# Fitting an antibody to the edge of a thioredoxin

A surface that mixes greasy side chains, exposed backbone and charges asks several things of a binder at once. Nonpolar groups need covering, while any polar group stripped of water needs a new partner. That was the problem posed by this site on a Bacteroidota thioredoxin, approached here with an antibody Fv.

The target sequence: MQNVFSYADFSQKMEGHDRVALLIHNPENEFSRCAFRSITEALHLSQTISVFIADVSQVRDIHSVYRIENEPSLLLFVKGELVNVVEGCHESDYFKAMMDHGLSGKN

The starting heavy (HC) and light (LC) variable domains: VH: EVQLVESGGGLVQPGGSLRLSCAASGFSISSSSSHWVRQAPGKGLEWVASISGSGSRTYYADSVKGRFTISADTSKNTAYLQMNSLRAEDTAVYYCARYRGGGITRAFAYWGQGTLVTVSS VL: DIQMTQSPSSLSASVGDRVTITCRASQSIFNFLAWYQQKPGKAPKLLIYSASNLQSGVPSRFSGSRSGTDFTLTISSLQPEDFATYYCQQNLGAPYTFGQGTKVEIK

Co-folded model of the target and the binder:
């Protein structure tokens, strides 16, 4: 997962990618660490999407743009537009399925 | 099976207090936000308050800020709404609501049955 | 705060009619828009999530669409059980504002 350091940084890095995910991560939160590990594992099983990470200890200007209320949150984008938010920790195969299929707008 | 059950409604005089409870089963309330939505008799739906799954963030409608407090007790899997300084315009059915675990759309897929709060002299 | 302007406030229709209800957001909410149905004495029921996705168990005569900040709920052929009040709601973030509601009545 590639780090982003601001909303402007994320916006620039998202350009040129058709499908993007952004993990809002709090390293001090058990559920966020759980999600980080599960998403990392899911990425080893899939290469269909670019995943970025925002550490909330360093980056806070993203929260107001996308109304982030919980950490962890995995934000899913298609052509630069937010289409889904996945909150909490889940198994790696659930995250893989959401990254592969949730970008189509289906449950 | 996911289930939400509100309790604690009743008749109270203006200036009084009530505490509403939303007991959840079939999932952990720490997995996503808990919400309160109210509906005055013959009126539309009004979102009132929410608390994040961790309990670290709380949000309130302007109409209730400073008077209502949302909280959660994960050991009891229950969210609460403490209502102080009640006014006649707070008379409503109060629903607890939440979206599915996994947070796919934040659409409220789960609602309780509602509990009636009547504020009258 | 994001205002949700819903119209009409009420309408009269016959069984079999096509019914359209609209909702406008005061700013971008992406596709974070839900539609609910409510019958007297009952809690609201989720019909549509993410602007256009049908909730499980909801009949296919219900559909949702988005154009920018304008959202539409359509009932393709009104049935007797569809006489109810309908609400839109933005669920991008707090405050999770609802539209004013649309009462659909028998003609």
């Amino acid at each position: 997962m590639q780090n982003v350091f601001s909303y402007a940084d994320f916006s620039q890095k998202m350009e040129g990618h058709d499908r993007v995910a952004l993990l809002i991560h709090n390293p001090e939160n058990e559920f966020s660490r759980c999600a980080f590990r599960s998403i990392t594992e899911a990425l080893h099983l899939s290469q269909t999407i670019s995943v970025f990470i925002a550490d909330v200890s360093q980056v806070r200007d993203i929260h107001s743009v996308y109304r982030i209320e919980n950490e962890p949150s995995l934000l899913l984008f298609v052509k630069g537009e937010l289409v889904n938010v996945v909150e909490g920790c889940h198994e790696s195969d659930y995250f893989k399925a959401m990254m592969d299929h949730g970008l189509s707008g289906k449950n | 099976e996911v289930q939400l059950v509100e309790s604690g409604g009743g008749l109270v005089q203006p200036g009084g207090s009530l505490r509403l409870s939303c007991a959840a089963s079939g999932f952990s309330i720490s997995s996503s936000s808990s919400h309160w939505v109210r509906q005055a008799p013959g009126k539309g739906l009004e979102w009132v308050a929410s608390i994040s799954g961790s309990g670290s963030r709380t949000y309130y409608a302007d109409s209730v800020k400073g008077r209502f407090t949302i909280s959660a007790d994960t050991s009891k899997n229950t969210a609460y709404l403490q209502m102080n300084s009640l006014r006649a315009e707070d008379t409503a059915v109060y629903y607890c609501a939440r979206y599915r675990g996994g947070g796919i759309t934040r659409a409220f897929a789960y609602w309780g049955q509602g509990t009636l709060v009547t504020v009258s002299s | 705060d994001i205002q949700m302007t819903q119209s009409p406030s009420s309408l009269s229709a016959s069984v079999g009619d096509r019914v359209t209800i609209t909702c406008r957001a005061s700013q971008s909410i992406f596709n974070f828009l839900a539609w609910y149905q409510q019958k007297p004495g009952k809690a609201p029921k989720l019909l549509i999530y993410s602007a256009s996705n049908l909730q499980s168990g909801v009949p296919s005569r219900f559909s949702g669409s988005r154009s920018g900040t304008d959202f539409t709920l359509t009932i393709s052929s009104l049935q007797p059980e569809d006489f109810a009040t309908y609400y839109c709601q933005q669920n991008l973030g707090a405050p999770y504002t609802f539209g004013q509601g649309t009462k659909v009545e028998i003609k």

All structures and binding outcomes here are computed predictions, with no measurements behind them. Numbering runs sequentially along each chain, and residues labelled HC or LC are the antibody's.

The site combined a strand region (target E81 to E87), a charged loop (target R67 to N70) and nearby helices. A script chose the substitutions, making each variant from the current lead.

## 1. HC Y99I

HC Y99I was predicted to weaken binding. The CDR-H3 tyrosine had rested against target E87 and hydrogen-bonded to it, whereas isoleucine, shorter and without a hydroxyl, only grazed it. The starting design remained the lead.

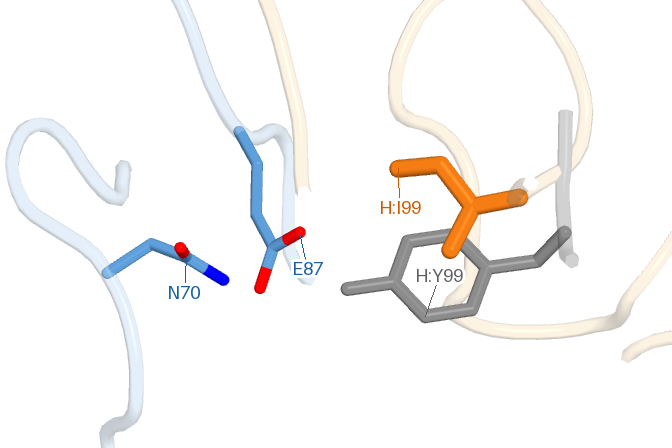
HC Y99I near target N70 and E87, with the old side chain gray, the new one orange and target residues blue. Dashes in these pictures mark polar contacts in a single prediction; the description keeps to bonds found in a majority of the models.

## 2. HC S54Y

With HC S54Y, the modelled interface improved. Serine at this CDR-H2 position had made no consistent contact, but tyrosine reached target F31 and G88. Its ring probably helped by covering nonpolar surface that serine could not reach. This variant became the current lead.

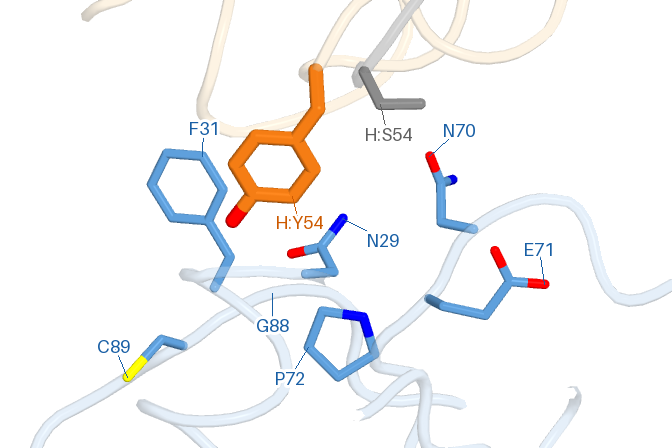
HC S54Y with target F31, G88 and their neighbors.

## 3. HC I104V

HC I104V left predicted binding essentially unchanged. In CDR-H3, isoleucine had contacted target N84, M98 and N107 and formed a backbone hydrogen bond with target V85. Valine instead met target V86, M98 and G105, and HC G102 lost its backbone bond to target E87. The loop seemed to tolerate either arrangement, and the lead kept isoleucine.

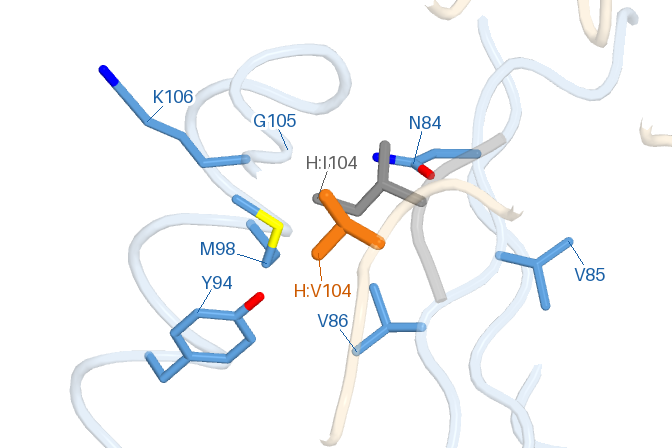
HC I104V among target N84, V85, V86, M98 and G105.

## 4. LC F32H

The calculation strongly disfavored LC F32H. This CDR-L1 phenylalanine had lain along target L82, V83, N84 and V85; with histidine, the antibody could not be placed reliably. A smaller, more polar ring plausibly suited this largely hydrophobic strand poorly. Phenylalanine stayed.

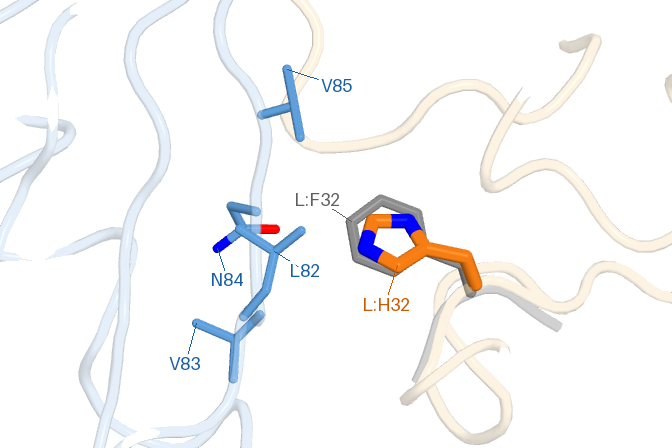
LC F32H beside target L82, V83, N84 and V85.

## 5. HC Y54V/LC L92I

The modelled interface deteriorated with HC Y54V/LC L92I. Valine kept the tyrosine's contact with target F31 but missed G88, while in CDR-L3 isoleucine leaned on target R67 as leucine had. Shorter reach at HC 54 was a possible cause, though the two effects could not be separated. Neither substitution was kept.

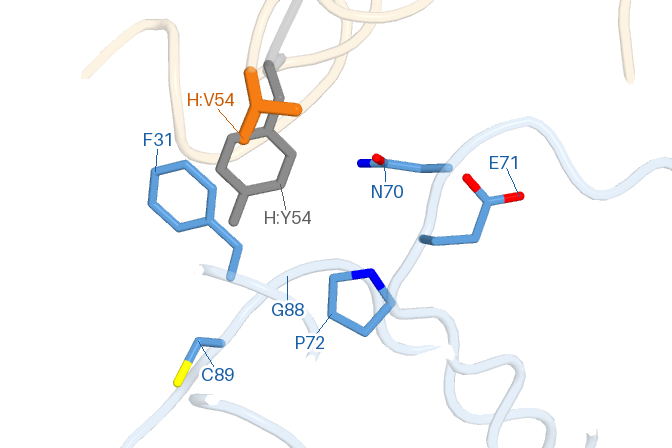
HC Y54V near target F31 and G88.

## 6. LC F30E

LC F30E was predicted to weaken binding sharply. The CDR-L1 phenylalanine had nestled against target Y66, E81 and L82, and the glutamate variant yielded no trustworthy binding geometry. Replacing a hydrophobic ring with a negative charge beside target E81 probably added repulsion to the loss of packing. The lead stood.

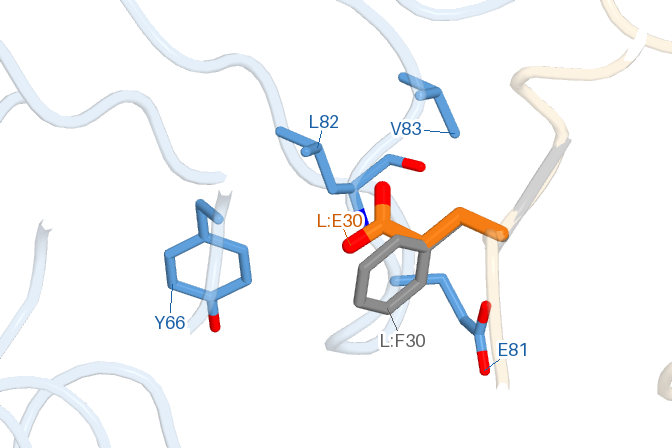
LC F30E, with the variant laid onto the earlier pose, near target Y66, E81 and L82.

## 7. HC G103D/LC G93L

HC G103D/LC G93L was heavily disfavored by the calculation. The CDR-H3 glycine had brushed target V85 and E87, and the CDR-L3 glycine target R67 and E69. Afterwards, no dependable complex emerged. Either new side chain might have crowded the interface or distorted its loop, so both glycines remained.

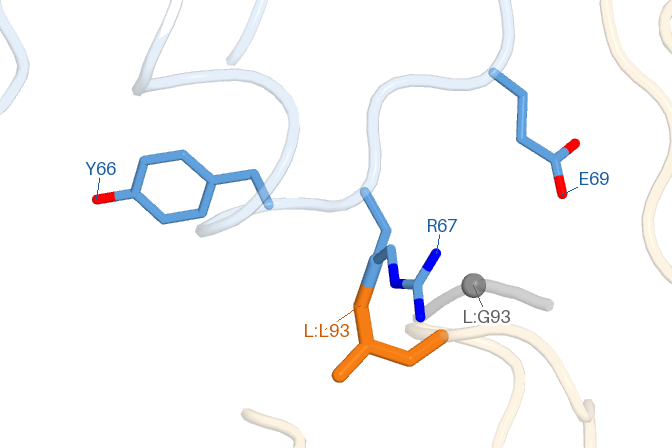
LC G93L near target Y66, R67 and E69.

## 8. HC R57N/I104S

HC R57N/I104S was predicted to strengthen binding. In CDR-H2, arginine had formed a salt bridge with target E71 and a hydrogen bond to the I68 backbone, but sat near the positive charge of target R60. Neutral asparagine bonded to the target E69 backbone instead.

Serine at HC 104 gave up isoleucine's contacts, retaining only a light touch on target N84. HC G103 gained a backbone hydrogen bond to target Y94, while HC G102 lost its bond to target E87. Relieved repulsion or a resettled CDR-H3 could have explained the gain. Both substitutions entered the lead.

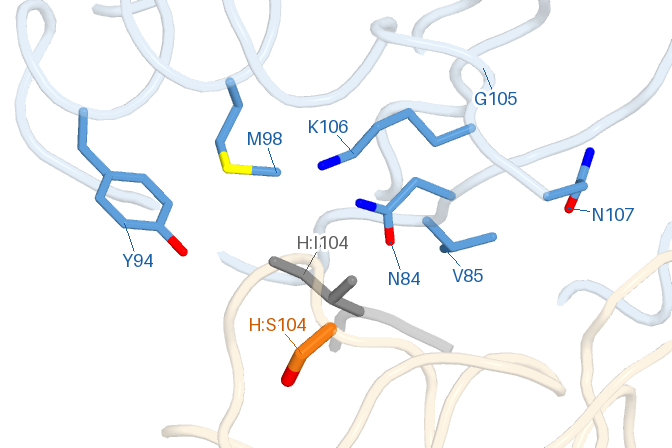
HC I104S with target N84, V85, Y94 and M98.

## 9. HC S104V

The calculation was indifferent to HC S104V. Serine had skimmed target N84; valine skimmed N84 and V85, and the bond from HC G103 to target Y94 disappeared. As in variant 3, the exact side chain here appeared to matter little. Serine was retained.

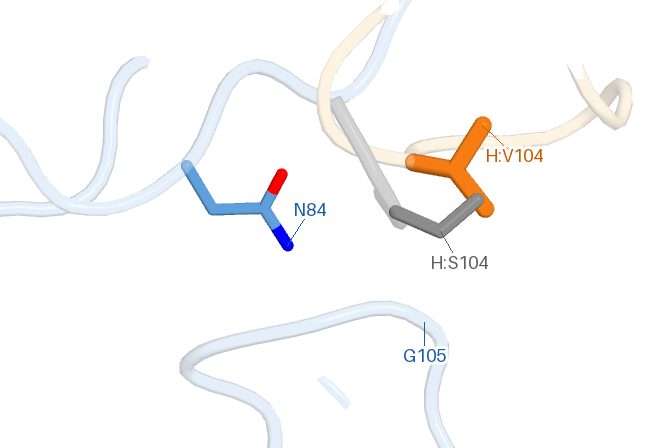
HC S104V near target N84 and G105.

## 10. HC G102P

The calculation favored HC G102P. Glycine had made only glancing contact with target V85, V86, H90 and Y94, whereas proline settled against the H90 and Y94 rings. Proline packs well on aromatics and may also have stiffened CDR-H3. HC Y99 lost its hydrogen bond to target E87, so that bond was apparently dispensable in this setting. The variant became the current lead.

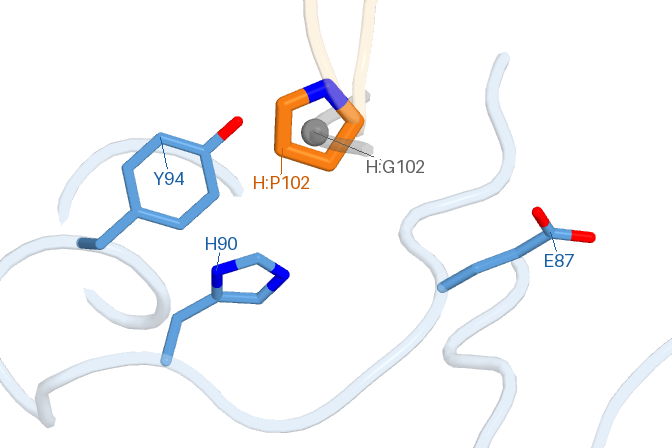
HC G102P beside target E87, H90 and Y94.

## 11. LC F30I

LC F30I made the modelled interface deteriorate. Phenylalanine had covered target Y66 and L82, while isoleucine met E81 and L82 and left Y66 behind. Nearby LC F32 also lost contact with target V83 and N84. Hydrophobicity alone seemed insufficient without the ring's shape, and phenylalanine stayed.

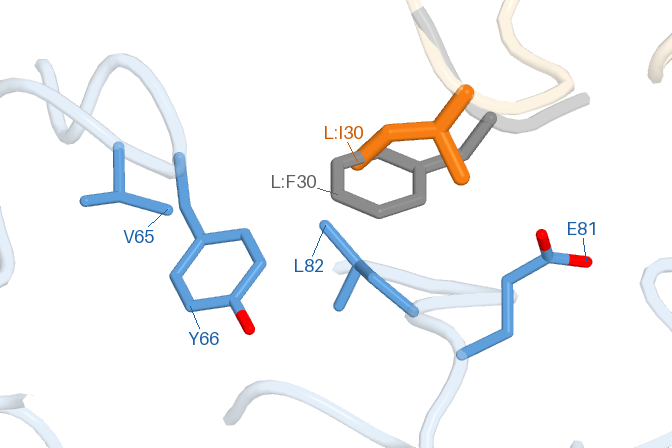
LC F30I with target V65, Y66, E81 and L82.

## 12. LC F30Y/F32L

Predicted binding weakened with LC F30Y/F32L. Tyrosine preserved the contacts with target Y66 and L82, but leucine held only L82 of the stretch from L82 to V85. That shrunken footprint was a plausible cause, although the added hydroxyl might also have carried a cost. The pair was dropped.

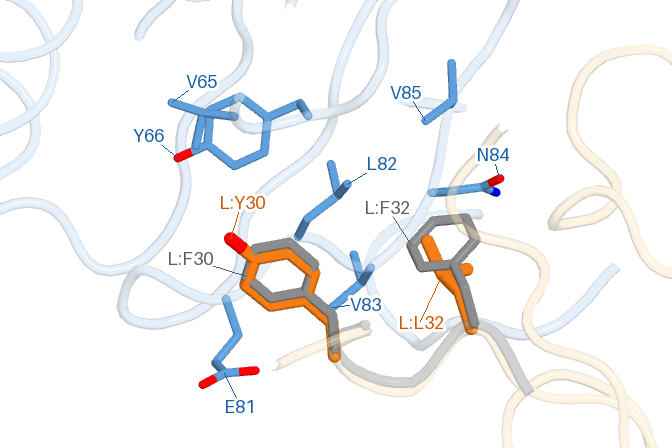
LC F30Y/F32L against target Y66 and E81 through V85.

## 13. HC R100S/LC P95M

HC R100S/LC P95M was disfavored by the calculation. Neither arginine nor serine at this CDR-H3 position engaged the target consistently, and methionine in CDR-L3 lost only proline's faint contact with target R67. The contacts did not explain the result; loop shape may have mattered. The lead was unchanged.

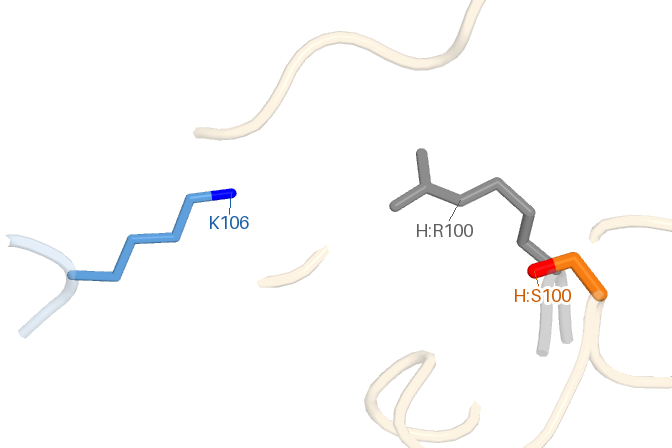
HC R100S near target K106.

## 14. HC N57F

For HC N57F, the prediction was weaker binding. Phenylalanine exchanged asparagine's hydrogen bond to the target E69 backbone for packing on N70. New contacts elsewhere, HC T105 with target G105 and LC Y49 with target N107, did not compensate. This polar loop seemed better served by a neutral hydrogen-bonding partner, so asparagine stayed.

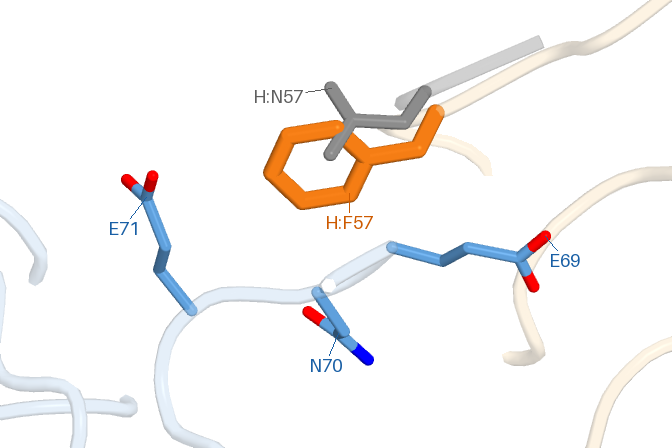
HC N57F beside target E69, N70 and E71.

## 15. HC G103L/LC F30Y

The modelled interface deteriorated under HC G103L/LC F30Y. Leucine reached target M98, but the glycine's backbone hydrogen bond to target N84 was lost. Tyrosine again kept the contacts with target Y66 and L82. Either substitution could have been responsible, and neither was adopted.

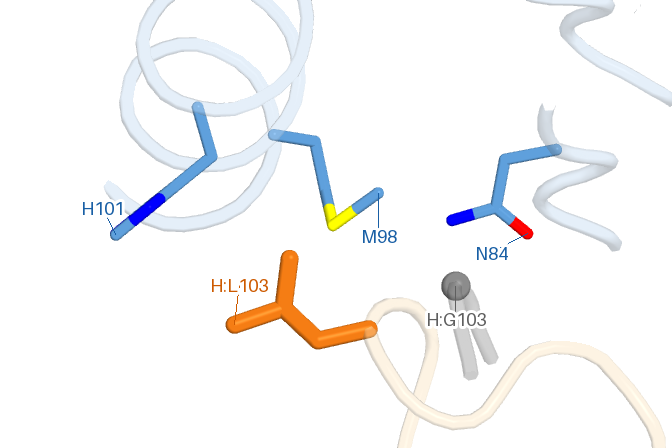
HC G103L, with the old binder laid onto the new pose, near target N84, M98 and H101.

## What this target wants

Variant 10 was the best design overall, carrying HC S54Y/R57N/G102P/I104S. Its confidently modelled interface was predicted to bind far better than the starting one.

Its sequence: VH: EVQLVESGGGLVQPGGSLRLSCAASGFSISSSSSHWVRQAPGKGLEWVASISGYGSNTYYADSVKGRFTISADTSKNTAYLQMNSLRAEDTAVYYCARYRGPGSTRAFAYWGQGTLVTVSS VL: DIQMTQSPSSLSASVGDRVTITCRASQSIFNFLAWYQQKPGKAPKLLIYSASNLQSGVPSRFSGSRSGTDFTLTISSLQPEDFATYYCQQNLGAPYTFGQGTKVEIK

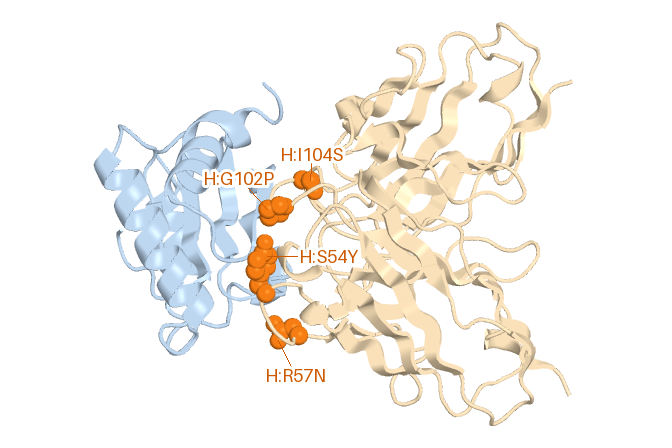
The final complex, with the target pale blue, the binder pale orange and side chains that differ from the start as orange spheres.

The predictions favored phenylalanine at LC 30 and LC 32, covering target Y66 and the strand from L82 to V85. In the heavy chain, they favored proline at HC 102 against target H90 and Y94, and asparagine over phenylalanine at HC 57. Tyrosine beat isoleucine at HC 99 and serine at HC 54, although neither tyrosine was among the final model's main contacts. HC 104 was permissive.

Polar contacts completed the modelled interface, though these positions were never varied. HC R106 and LC R66 formed salt bridges with target E87 and E81, respectively. HC Y59, LC Y96 and the LC A94 backbone hydrogen-bonded to target E69.

The calculations argued most strongly against glutamate at LC 30 and histidine at LC 32, and also disfavored isoleucine at LC 30. More tentatively, since the evidence came from paired substitutions, they favored leaving HC G103 and LC G93 as glycine.